# Nanobody edits at an acyl-CoA thioesterase interface

The target was an acyl-CoA thioesterase from Actinomycetes.

Target sequence: MNNAVALEYLEAGRWDWMGRQGIVHGDRVVAVVASIQLDYLAEIPRGEVEVRTRLESPTEAEIADDDLTFRARFRQRLHLPQVPGPAVDALVTVAFLDTELRCLVSMQDFLAAAAPADGAAYYRVECR

Starting nanobody, numbered sequentially along the chain: QVQLVESGGGLVQPGGSLRLSCVDSRSIEDYYSMNWYRQAPGKERELVAALIGGRYTNYADSVKGRFTISRDNAKNTVYLQMRDLKPEDTAVYYCNLLTREGFPLSPWGQGTQVTVSS

Folding the sequences together gives this model.
């Protein structure tokens, strides 16, 4: 498996995570990748891979920084069947953008606005 | 499925105080953040306060210095202490959890009404 295919699996994992929140691709507020740190730990042969996706808990240094709400970090790992440990370990930083107002929005506001509850047509987000 | 129940709303005069509660009956421990939102009639739902990683607090500008989010782990309860309430704070208040793995996601509850009027 080449590196571009690994990134596609990681992206699919993030969309699966977001889909569980009710987020639909192509809306006014979009999630964009700001950075990727990626470690290749083992060769990935042809076959099935499992993508595990989890929000990373903030560090003490990040807690001291007043900017946590406008970025999310996803820890993502690719696993092979019957092989212990991950073949790829990645930390993916995502920002959320309101494409009409052209500003950053918080992850919490992005998720609230994207959720299908109540049928809200408009949302008030704190822009930055 | 996480089930969250909001309570503690009511009618209060301007300048008054209320403490909202959000009880997590499932005792979820693998969360990223606990959040309070509000929605006034005819307006969008907005984030009021977030407690991230159990330590970092973030507030909407309109409530900074007046509202405090906290958690009592022994009671599985998230609080929103509201002080110096204003008519603009009138809304239905909702809580939710954001889990690190995105499972299970709790749907929005019915919320708790806060009304600030003279």

All structures and binding effects described here were predicted computationally, and none was measured.

## CDR2 and the neighbouring loops

The first round made N58K in CDR2, where the asparagine had hydrogen-bonded to and rested against target T69. Predicted affinity rose, and the variant became the template for further edits. The lysine stayed against T69 and formed a salt bridge with target E126, which no longer lay close to binder D61. Relief of repulsion between these two acids may have contributed.

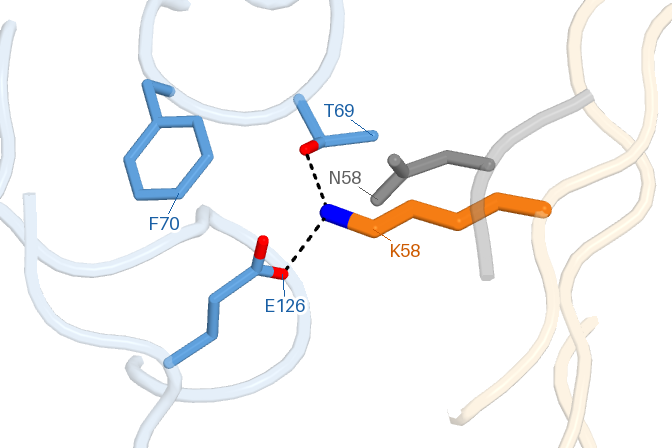
N58K is shown near target T69, F70 and E126, with the old side chain gray, the new one orange and target residues blue. Only one of the repeated predictions is pictured each time, with dashes for its possible hydrogen bonds; the description keeps to bonds found in a majority of the models.

Round 2 combined I52V/P104N. Binder I52 had touched target P58 and L68, while P104 in CDR3 had grazed target R20. Predicted affinity held level, and the template was kept. The shorter valine reached only L68, and N104 made a backbone hydrogen bond with R20. The two changes were either minor or offset each other.

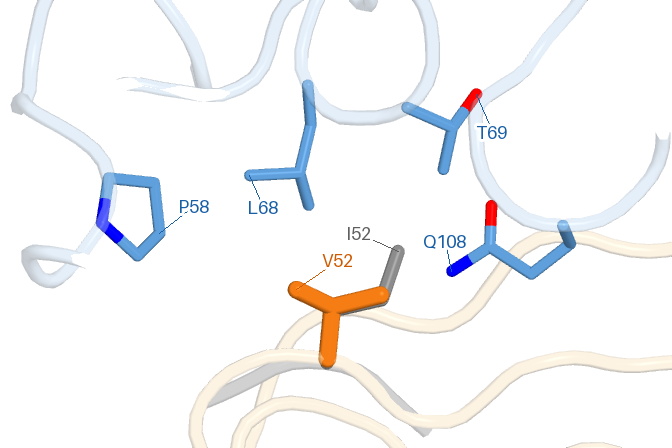
I52V is shown with target P58, L68, T69 and Q108.

In round 3, T99S removed a methyl group from a CDR3 threonine that had hydrogen-bonded to target Q21. The predicted effect was neutral, and the edit was set aside. Serine bonded to Q21 through both side chain and backbone, although binder S33 lost its bond to target Q108. The methyl group appeared dispensable.

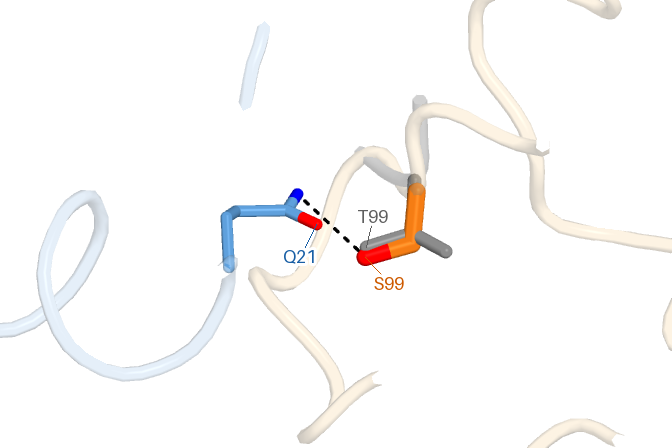
T99S is shown beside target Q21.

Round 4 made Y32I in CDR1, where the tyrosine had lain against target L55 and P58. Predicted affinity was essentially unchanged, so tyrosine stayed. Isoleucine contacted target L55 and S57, suggesting that an aliphatic side chain could cover this largely nonpolar patch about as well as a ring.

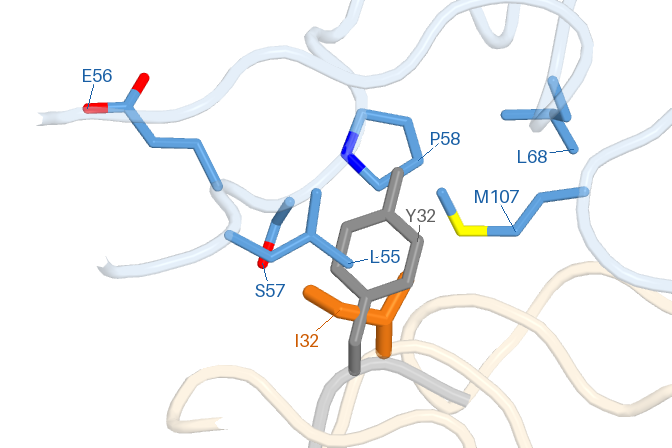
Y32I is shown with target L55, S57, P58 and M107.

Round 5 tested K58P, replacing the lysine that touched target T69 and paired with target E126. Predicted affinity stayed about the same, and lysine was retained. Proline kept the T69 contact without the salt bridge. Binder Y56 gained contacts with target D66 and T69, while some packing was lost elsewhere. The salt bridge therefore seemed inessential, or at least replaceable.

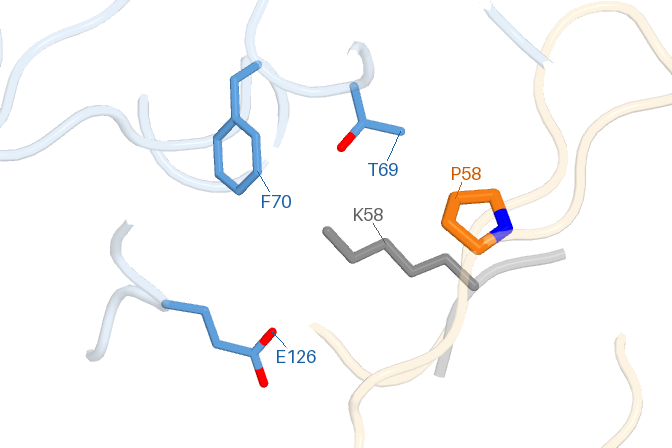
K58P is shown with target T69, F70 and E126.

## CDR3 and the target helix around Q21

Round 6 introduced T99H at the threonine hydrogen-bonded to target Q21. The predicted effect was negligible, leaving the template as it was. Histidine lost that bond and only brushed target W17, which suggested that little depended on the threonine hydroxyl.

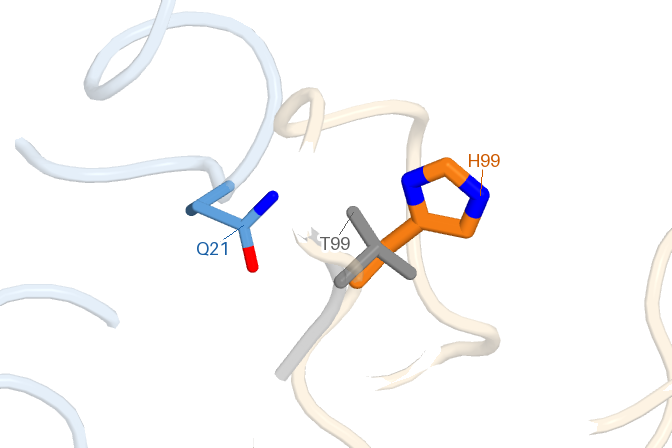
T99H is shown beside target Q21.

Round 7 changed both ends of CDR3 with L97K/P107Y. Binder L97 had made marginal contact with target Q21, and P107 had rested on target A115. Predicted affinity fell sharply, and the pair was discarded. Neither new residue held a steady target contact. Packing shifted elsewhere, with binder L98 losing target W17 and binder L105 gaining it. Adding a charge or replacing a rigid proline may have disturbed the base of the loop, but neither edit was tested alone.

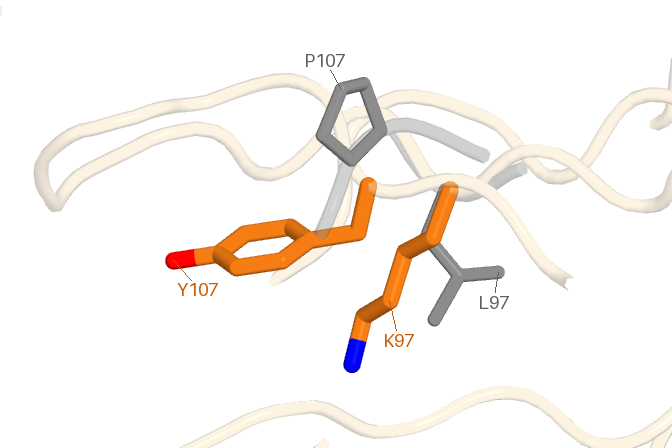
L97K/P107Y is shown with the old binder laid onto the new pose and no target residue near enough to draw.

Round 8 made G102E/P104L. The glycine had lightly touched target W17, R20 and Q21, and the proline had grazed R20. The predicted effect was negative, and neither edit was kept. Binder L104 settled against Q21 and E102 only skimmed W17. Despite new packing by binder F103 and L105, the backbone bonds from binder R100 to W17 and binder E101 to R20 disappeared. The larger side chains may have reshaped the loop, though their separate roles were unresolved.

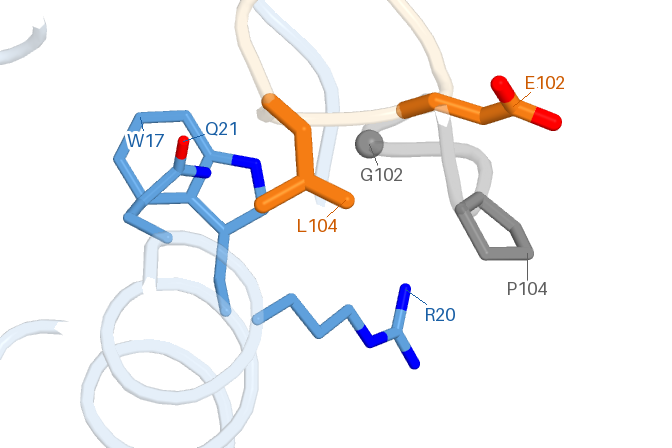
G102E/P104L is shown with target W17, R20 and Q21.

## The surface around target L55

Round 9 paired Y32K/Y56F. Binder Y32 had covered target L55 and P58, while Y56 had hydrogen-bonded to target E60 and leaned on target I63. Predicted affinity decreased greatly, and the template stood. The variant could not be placed reliably on the target, so its contacts were unknown. A charge on the nonpolar patch was a plausible cause, but removal of the Y56 hydroxyl could also have mattered.

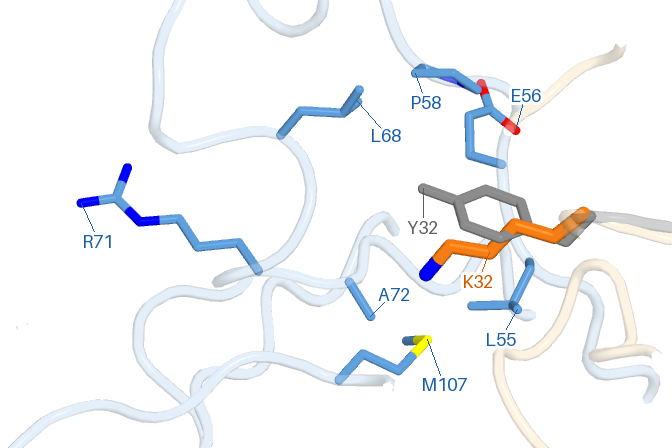
Y32K is shown laid onto the earlier design's pose, near target L55, P58, R71 and M107.

Round 10 made L98V/P104G. Binder L98 had sat against target W17, Q21, L55 and M107, whereas P104 had scarcely reached target R20. Predicted affinity increased, and this variant became the template. Valine retained only the W17 and Q21 contacts. Binder G104 bonded to the backbone of R20, and binder G102 to that of Q21. Glycine has the amide hydrogen that proline lacks, and a smaller residue at 98 may have helped the loop settle against the helix. The gain could not be assigned to either edit.

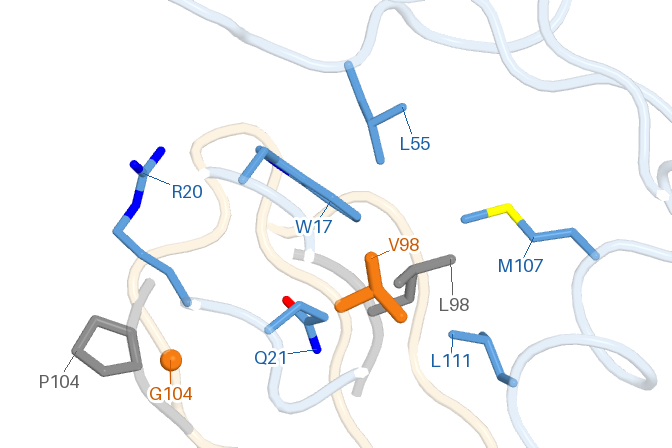
L98V/P104G is shown with target W17, R20, Q21, L55, M107 and L111.

In round 11, Y32R replaced the tyrosine then touching target L55, P58 and M107. The predicted effect was strongly negative, and the edit was dropped. No reliable binding pose emerged. Since isoleucine had been tolerated here, the likely problem was a positive charge on a hydrophobic surface near target R71, a reading that also fitted the lysine variant.

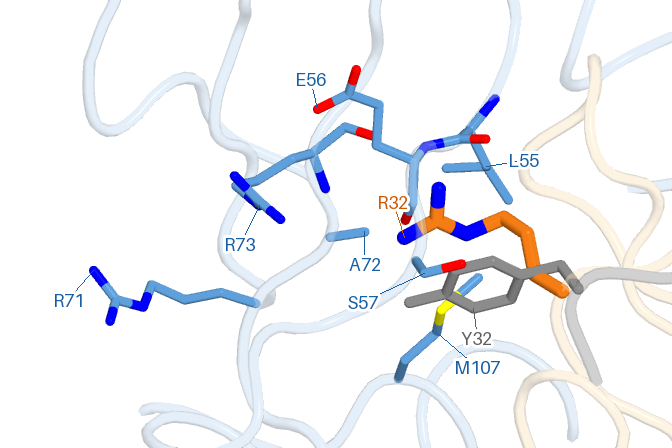
Y32R is shown laid onto the earlier design's pose, near target L55, R71, R73 and M107.

## CDR3 backbone contacts and the flanking loops

Round 12 made G104T at the glycine bonded to the backbone of target R20. Predicted affinity barely moved, and glycine remained. Threonine lost the bond and touched R20 only lightly. Together with round 2, where the bond appeared without benefit, this suggested that it did not by itself explain the gain in round 10.

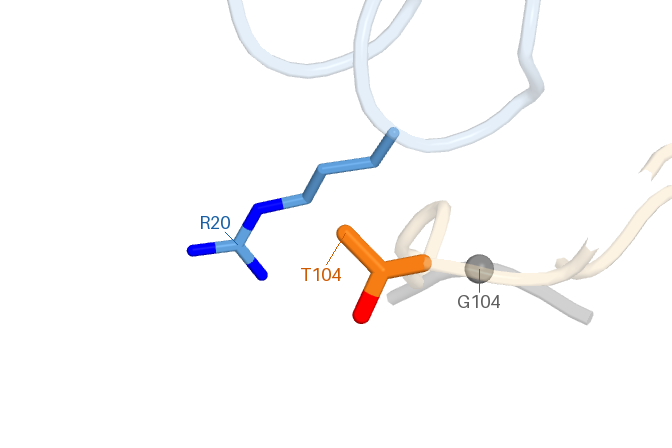
G104T is shown beside target R20.

Round 13 tested R100G. The arginine had hydrogen-bonded to target W17, L55 and S57, and had lain against the like-charged target R54. The predicted effect was neutral, so arginine stayed. Glycine preserved the backbone bonds to W17 and L55. Those may have been the main contribution, or relief of repulsion may have balanced the lost side-chain contacts.

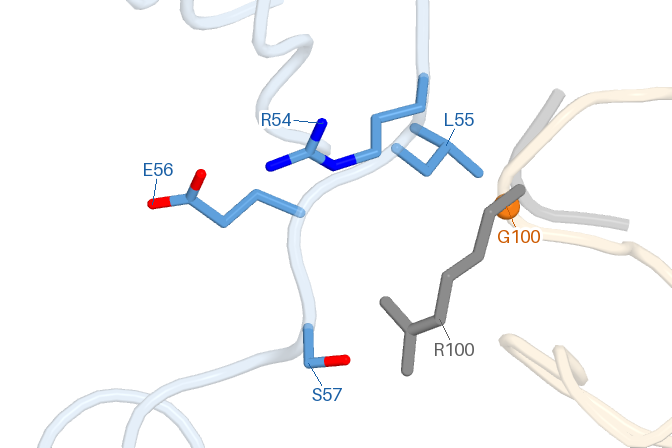
R100G is shown with target R54, L55, E56 and S57.

Round 14 repeated T99S on the newer template, where the threonine had a backbone hydrogen bond to target Q21. Predicted affinity was again unchanged, and the edit was not adopted. Serine kept that bond, consistent with a minor role for the side chain. Binder E44 gained a salt bridge with target R124, while binder G102 lost its bond to Q21.

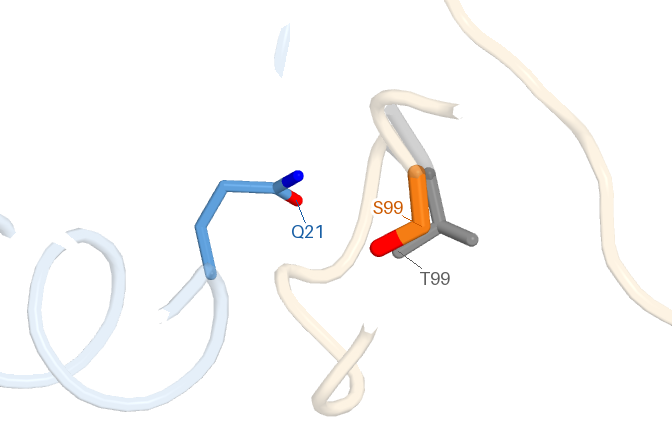
T99S is shown with target Q21.

Round 15 combined S33T/Y56L in CDR1 and CDR2. The serine had brushed target Q108, and the tyrosine had rested on target I63. No clear change in predicted affinity followed, and the template was retained. Binder T33 hydrogen-bonded to Q108, and L56 contacted target L68 instead of I63. One nonpolar contact may simply have replaced another, though the edits were not separated.

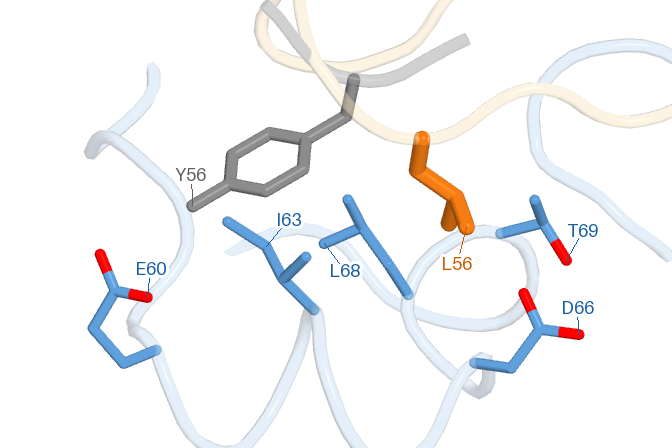
Y56L is shown with target E60, I63, D66, L68 and T69.

## The interface as a whole

The best design carried N58K/L98V/P104G. Its predicted affinity was far above that of the starting nanobody, and its interface was modelled with moderate confidence.

Final sequence: QVQLVESGGGLVQPGGSLRLSCVDSRSIEDYYSMNWYRQAPGKERELVAALIGGRYTKYADSVKGRFTISRDNAKNTVYLQMRDLKPEDTAVYYCNLVTREGFGLSPWGQGTQVTVSS

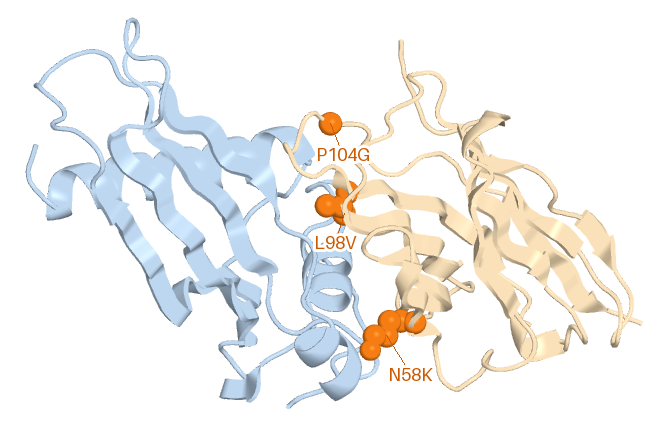
The final complex is shown with the target pale blue, the binder pale orange and the side chains changed by N58K/L98V/P104G as orange spheres.

The predictions favored an uncharged, hydrophobic side chain at binder position 32, either tyrosine or isoleucine, over target L55. They also favored a CDR3 whose backbone bonded to target W17, R20, Q21 and L55, with valine at 98 accompanied by glycine or threonine at 104. Side chains at binder 99 and 100 mattered little among those tried. At binder 58, lysine was preferred to asparagine and matched by proline, although its salt bridge was absent from the final model. Untested contacts completed the interface, including salt bridges from binder D30 to target R54 and binder E46 to target R124, and packing of binder Y37 on target A112. The predictions argued against a positive charge at binder 32 and against the CDR3 pairs L97K/P107Y and G102E/P104L.